User: What is the target, and where does the binder sit?

Advisor: It is an MmcQ/YjbR family DNA-binding protein from Humibacillus sp. DSM 29435. The binder, a nanobody, sits on an arginine-rich patch of strands, loops and helix. All structures and binding outcomes here are computed, not measured.

User: Here is the target: MKLDQVTEHLSALEGVHQREQGGLLRWTVRGRLVARQLDDDALVIRSGFTEREALIAEHPETFTVAPRFEAHMMVVVELGSASSAAVRGALDAAWSLQTQGRA

And the starting nanobody: QVQLVESGGGPVEAGGSLRLSCAASGRTSGIVYMAWFRQAPGKEREFLSVLDWSDGSTSIADSVKGRFTMSRDPAKITVYLQMNGLKPEDTAVYYCAADELGDEDSIYYARGYLDWGQGTQVTVSS

The predicted pose of the binder on its target:
């Protein structure tokens, strides 16, 4: 999946704001992170711990957790190996997580 | 990765003042929030203050409001904690933290931060 496809998908979600900081994109809803670029080829996506383990189990070449993220509700996505359906599903789940009655 | 280095701690008499500094280096372009915490012996890390890197606005914990002030130098990618009217109960290791996750709900808790400094000891004598 390519970055412009990610941008297109996220821009269609209600209340999502895109920002650029230091040449990298990030997307928030209600002041909470949905996703951000880690580098040109990778994203970090907000992901509950159960969902993250399921994503890694089903797509181990695409979804990983770096050690520094292990205790945080995040998953790393390698866009070059990513199925568009898996990434869109993960982005939708991140949006749902961050829009649930938390404020 | 972001590296954080605190400085400016040390001994001080009650009623005195200290200014702590925290310089950030490495991949600093992802920083959204920077925060100060402290940890007294045998206690959990306590939130003190947070600065929003986008506009420089700050939020201060009620327990130190009126005595502590947070500020930044964006050119040096450095935040400061000005501590006035110091009391013996302010004795702790003071930590700087940086957040690249961007969740407003998590910035008041230590578990919301990825990157931490080594800490600087503040000791207030009576």
């Amino acid at each position: 999946m390519k970055l412009d496809q990610v941008t297109e998908h996220l821009s269609a979600l209600e209340g999502v704001h895109q920002r650029e900081q230091g040449g990298l994109l990030r997307w928030t809803v209600r002041g909470r992170l949905v996703a951000r670029q880690l580098d040109d080829d990778a994203l970090v996506i907000r992901s509950g711990f159960t969902e993250r383990e399921a994503l890694i189990a089903e797509h181990p070449e695409t979804f990983t957790v770096a050690p520094r993220f292990e205790a945080h509700m995040m998953v790393v996505v390698e866009l070059g190996s990513a199925s568009s359906a898996a990434v869109r599903g993960a982005l939708d789940a991140a949006w749902s997580l961050q829009t649930q009655g938390r404020a | 990765q972001v590296q954080l280095v605190e400085s400016g701690g040390g001994p001080v008499e009650a009623g005195g003042s200290l200014r702590l500094s925290c310089a950030a280096s490495g991949r600093t372009s992802g920083i959204v929030y920077m925060a100060w915490f402290r940890q007294a012996p045998g206690k959990e890390r306590e939130f003190l203050s947070v600065l929003d890197w986008s506009d420089g606005s700050t939020s201060i914990a009620d327990s130190v409001k009126g005595r502590f002030t947070m500020s930044r130098d964006p050119a040096k990618i450095t935040v400061y904690l000005q501590m006035n009217g110091l009391k013996p109960e302010d004795t702790a290791v003071y930590y700087c933290a940086a957040d690249e996750l961007g969740d407003e709900d998590s910035i008041y808790y230590a578990r919301g931060y990825l990157d931490w400094g080594q800490g600087t000891q503040v000791t207030v004598s009576s």

How do they meet?

Advisor: Numbering runs sequentially along each chain, not by an antibody scheme. The binder's CDR1 loop meets target Q21 and R26. Its CDR3 sets acidic side chains against target R32, R36, R46 and R68, and leucines against target F69, H72 and M74.

User: The first round mutates the binder with S29Y, D103W and L114Q. What happens?

Advisor: The modelled interaction gets weaker, and no reliable pose emerges. In CDR3, D103 loses the charge that pairs with target R46, and L114, which rests on target F69 and H72, turns polar. Either could matter, as could the larger ring in CDR1. The starting design remains the parent, the best so far.

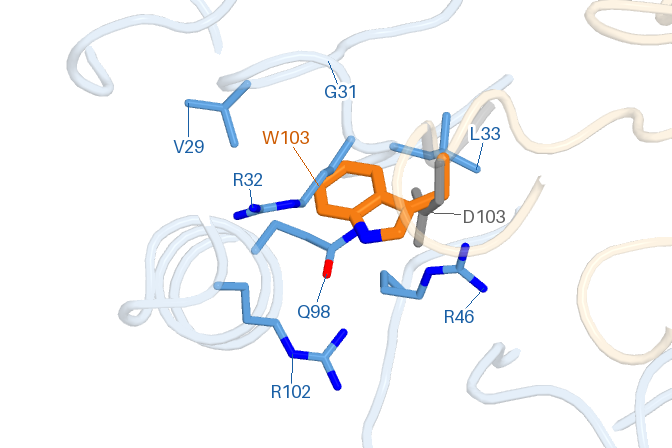
D103W near target R32, L33 and R46, with the old side chain gray, the new orange and target residues blue. Throughout, dashed lines are the polar contacts of just the one model drawn; only those that persist from model to model count as bonds in the text.

User: What about E100M and L101Y in CDR3?

Advisor: The modelled interaction gets stronger, so this becomes the parent. M100 gives up salt bridges to target R36 and R68 but keeps a backbone hydrogen bond to R36. Where L101 lies against target M74, Y101 reaches R68, F69 and H72, and its backbone bonds to R36. The pose shifts, pairing binder D52 with target R26. A broad ring plausibly suits those aromatic neighbors, but neither mutation is tested alone.

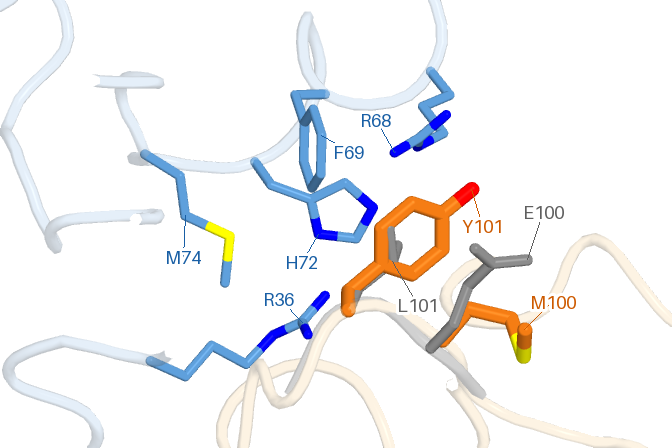
L101Y and E100M near target R36, R68, F69 and H72.

User: And G102N, D103S and E104L, further along?

Advisor: They leave the modelled interaction much weaker, without a dependable pose. Both acids pair with target R46 in the parent, and E104 also with target R32. Removing two negative charges from this basic patch is a likely cause, though replacing the flexible glycine may contribute.

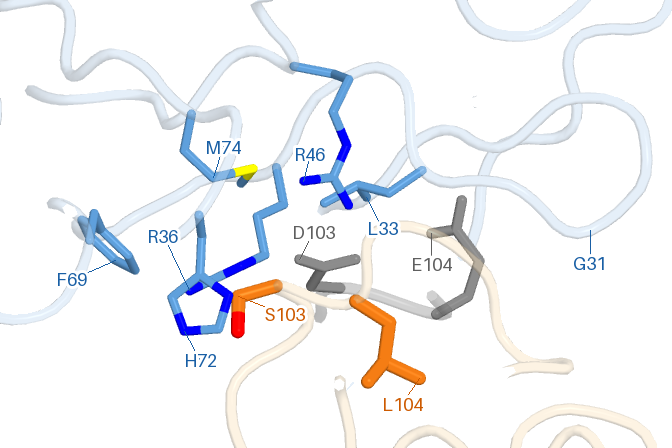
D103S and E104L near target L33, R46 and H72.

User: Does S29H alone change anything?

Advisor: It weakens the modelled interaction. S29, in CDR1, only grazes target Q21, G22 and L24, and the histidine variant has no trustworthy pose, so the contacts offer no explanation.

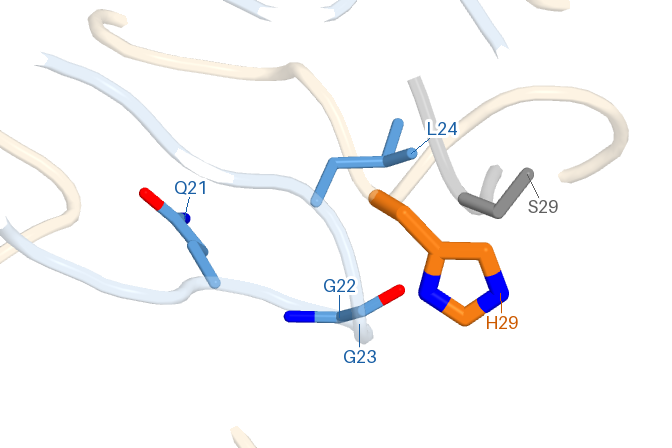
S29H beside target Q21, G22 and L24.

User: How do I31R, V32T and S106Y fare?

Advisor: The modelled interaction becomes far weaker, and the pose uncertain. In the parent, I31's backbone bonds to target Q21, V32 leans on target R26, and S106 skims target H72. Adding a positive charge near the target's arginines may hurt, but the effects are inseparable.

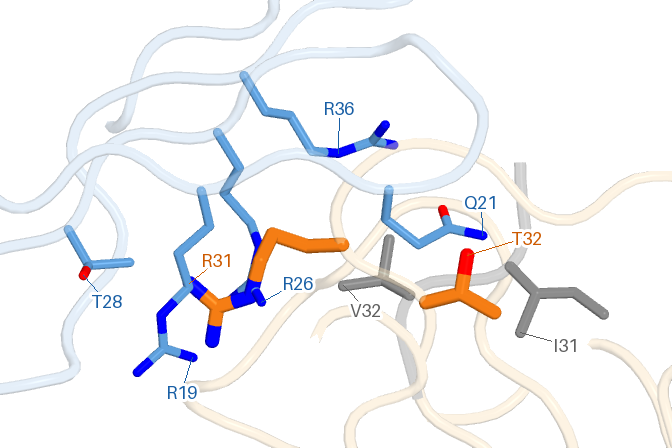
V32T and I31R near target R19, Q21 and R26.

User: What does D52Y do in CDR2?

Advisor: It greatly weakens the modelled interaction, leaving no settled pose. In this parent D52 forms salt bridges with target R19 and R26, which a neutral tyrosine cannot replace.

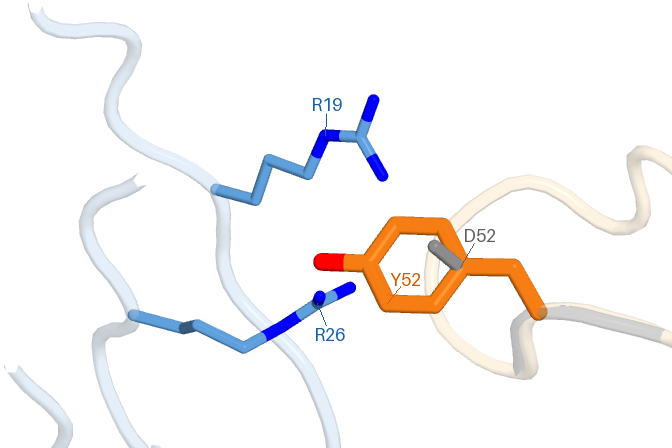
D52Y near target R19 and R26.

User: And S29Y with G102Y?

Advisor: A much weaker modelled interaction follows, with no clear placement. Both small residues sit at the target's surface, G102 by its L33, R36 and M74, so two large rings may crowd the interface.

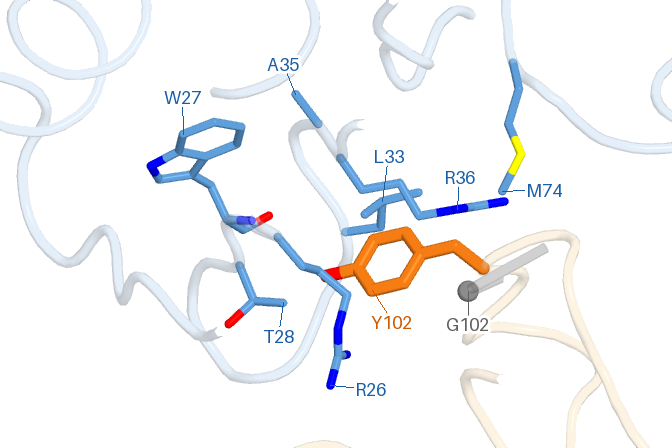
G102Y near target L33, R36 and M74.

User: What about D103P by itself?

Advisor: The modelled interaction weakens sharply, and no reliable pose remains. D103 pairs with target R46, hydrogen-bonds to H72 and touches M74. Proline removes the charge and constrains the backbone, and either could be responsible.

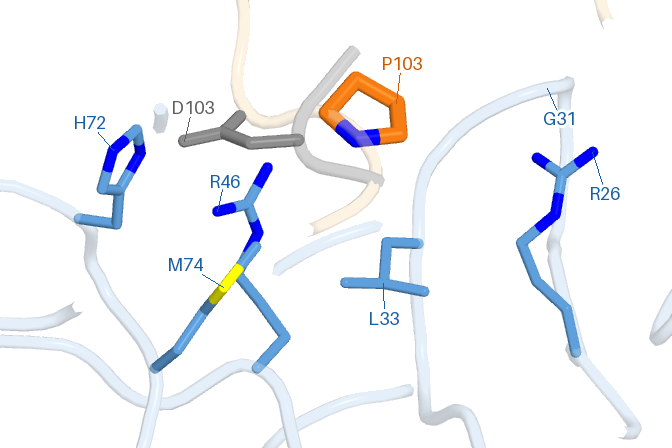
D103P near target R46, H72 and M74.

User: What comes of S29R?

Advisor: It strengthens the modelled interaction and is carried forward. Where serine makes only glancing contact, arginine lies along target G22 and L24, bonds to the G22 backbone and forms a salt bridge with target D40. Its reach and charge may supply what histidine does not. The pose shifts too: binder Y101 gains contact with target L33 and R36, while binder D52 loses its bridge to target R26.

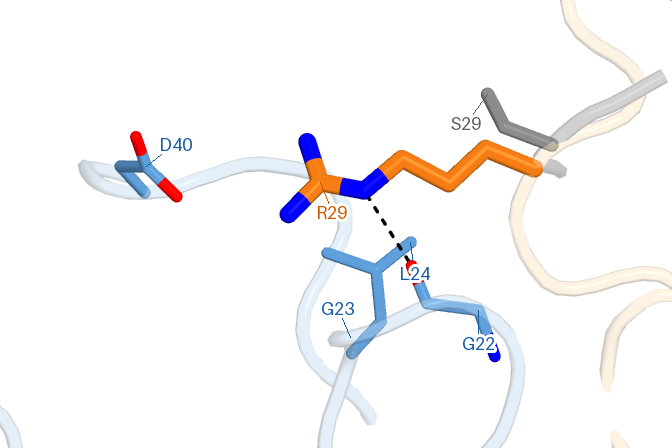
S29R near target G22, L24 and D40.

User: And I31A, nearby?

Advisor: The modelled interaction gets much weaker, with no dependable pose. I31 hardly touches target Q21 in this parent, so contacts don't explain it. The side chain may help shape CDR1.

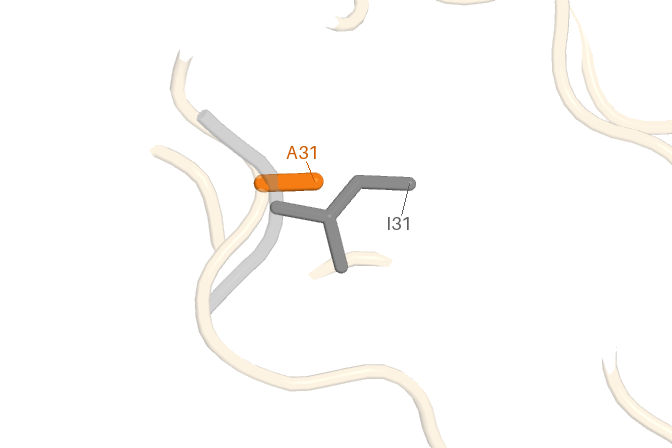
I31A, with no target residue close enough to be drawn.

User: How does V32D fare?

Advisor: Here the modelled interaction is far weaker. Valine rests against target R26, while aspartate forms salt bridges with R26 and R36. However, binder Y101 loses its packing on target R36, and binder D103 on target L33. The new charge pairs may come at the expense of CDR3's fit.

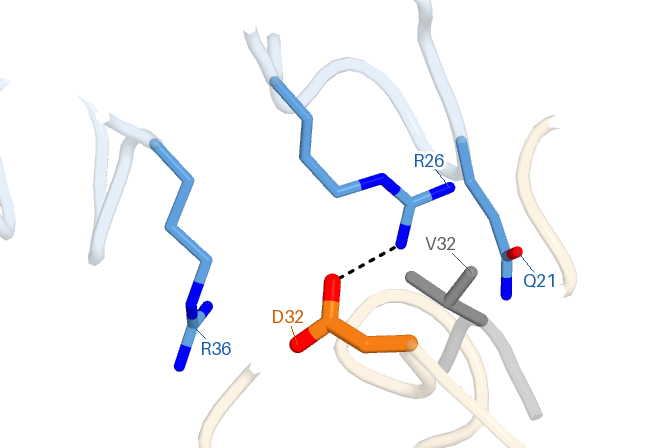
V32D near target Q21, R26 and R36.

User: What about D52Y, E104S and D105E together?

Advisor: The modelled interaction grows stronger, giving a new parent. Position 52 now has no steady target contact with either residue, which may be why tyrosine is tolerated this time. E104's contacts with target G31 give way to a serine brushing target R46. Position 105 trades a salt bridge with target R32 for packing and a hydrogen bond at M73. As the pose shifts, binder R29 leaves target G22 and L24, and the backbones of binder R29 and I31 bond to target Q21. No single mutation can take the credit.

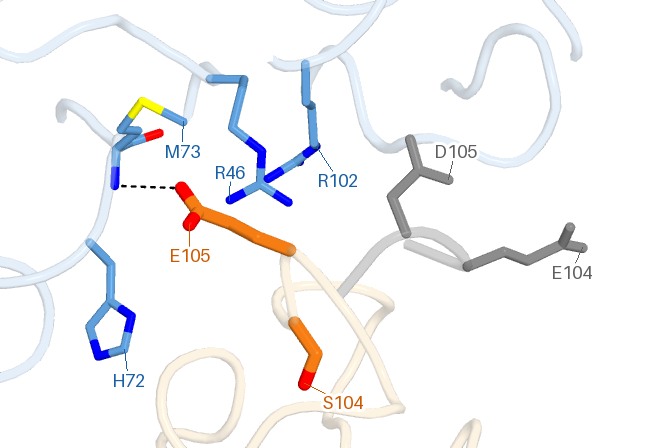
D105E and E104S near target R46, H72 and M73.

User: And R29L with Y113T?

Advisor: They weaken the modelled interaction greatly, and the pose becomes uncertain. R29 bonds to target Q21 through its backbone, which leucine could also do, and Y113 in CDR3 only skims target H72. The contacts leave this unexplained.

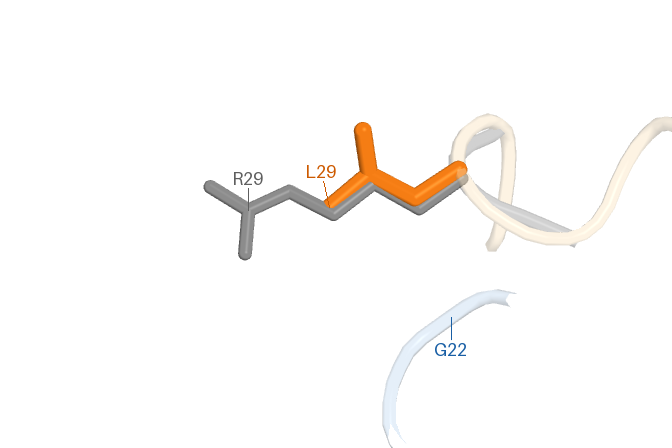
R29L near target G22.

User: What do E105K and L114T do?

Advisor: The modelled interaction ends up much weaker, lacking a clear pose. Lysine reverses the charge that E105 places by target M73, near several arginines. Threonine offers less nonpolar surface than L114 to target R68, F69 and H72. Both are plausible causes.

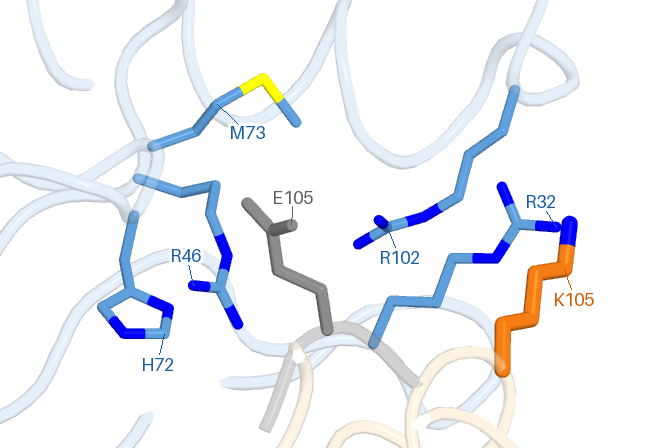
E105K near target R46, H72 and M73.

User: How about R111S, Y113N and L114T?

Advisor: This gives a far weaker modelled interaction, with no settled pose. R111 and Y113 only graze target H72, so suspicion falls on losing L114's packing, although trimming three side chains could also reshape CDR3.

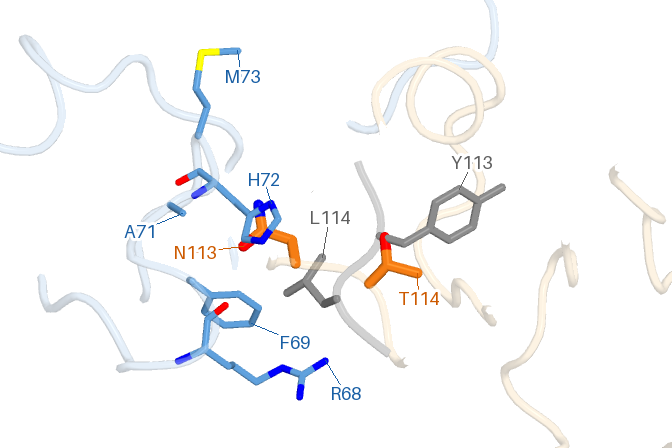
Y113N and L114T near target R68, F69 and H72.

User: And V32T, D103M and L114I?

Advisor: The modelled interaction weakens markedly, and no reliable pose emerges. D103 now pairs with target R36, which methionine cannot do. The subtler changes also alter contacting residues, V32 on target Q21 and L114 on target F69, so the blame may be shared.

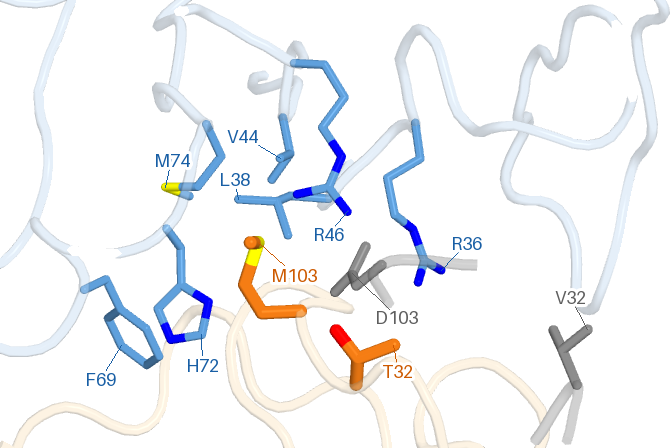
D103M and V32T, with target R36, R46 and M74.

User: What happens with I31P, Y52R and G112S?

Advisor: They make the modelled interaction much weaker and the placement uncertain. I31's backbone bonds to target Q21, and proline restricts the backbone and has no amide hydrogen to donate. Y52 and G112 have little target contact, so any effect there is unclear.

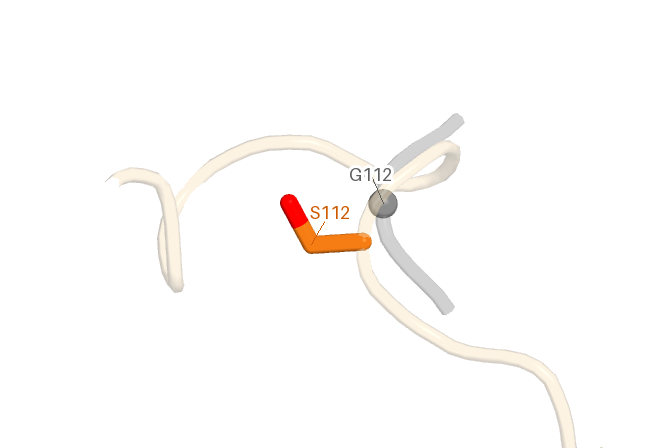
G112S, with no target residue close enough to be drawn.

User: What about R29Y, D103Y and Y113W?

Advisor: Again the modelled interaction is far weaker, without a trustworthy pose. Position 103 loses the charge facing target R36, while new rings arrive beside target Q21 and H72. Lost charge and crowding are both possible.

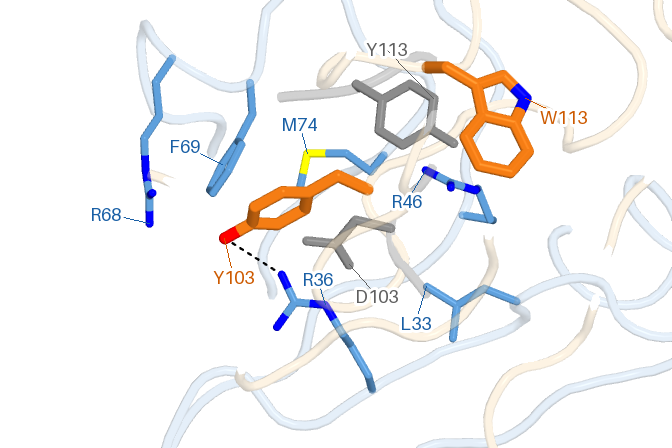
D103Y and Y113W, with target R36, R46 and F69.

User: And G30L with L114F?

Advisor: The pair greatly weakens the modelled interaction, leaving no dependable pose. G30 just brushes target Q21 but may give CDR1 needed flexibility, and phenylalanine may not fit leucine's place against target R68, F69 and H72.

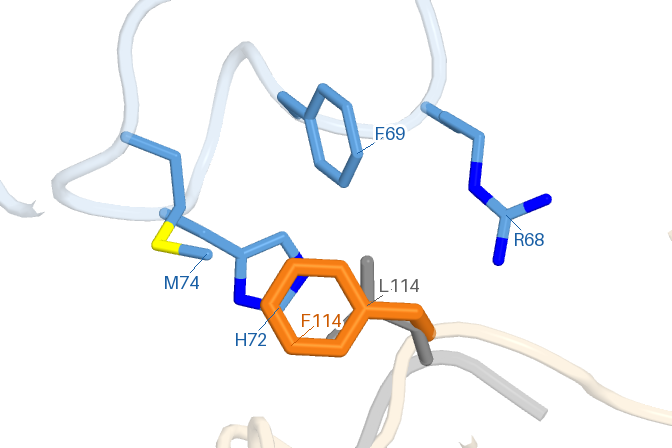
L114F near target R68, F69 and H72.

User: Which design comes out best?

Advisor: The one carrying S29R, D52Y, E100M, L101Y, E104S and D105E. Its modelled interaction is far stronger than the starting design's, with a moderately confident interface.

Its sequence is: QVQLVESGGGPVEAGGSLRLSCAASGRTRGIVYMAWFRQAPGKEREFLSVLYWSDGSTSIADSVKGRFTMSRDPAKITVYLQMNGLKPEDTAVYYCAADMYGDSESIYYARGYLDWGQGTQVTVSS

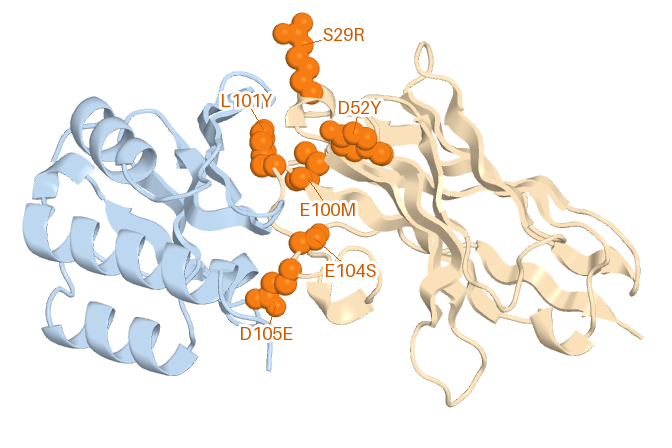
The final complex, target pale blue and binder pale orange, with side chains that differ from the start as orange spheres.

User: So what does this target want from a binder?

Advisor: The predictions favor a CDR3 that combines well-placed acids with nonpolar packing. Binder D103 pairs with target R36, D115 with target R68, and E105 bonds to the backbone of target M73. An aromatic Y101 ends up against target Q21, L24 and R36, while L114 covers target R68, F69 and H72. In CDR1, they favor arginine at 29, isoleucine at 31 and valine at 32, all meeting target Q21, the first two through their backbones.

They disfavor shrinking I31, making V32 acidic, and replacing D52 while it bridges target arginines. Every variant replacing D103, L114, G30 or G102 also has a weaker modelled interaction, though nearly all carry other mutations. Extra salt bridges alone are not enough: the predictions favor those that leave the surrounding packing intact.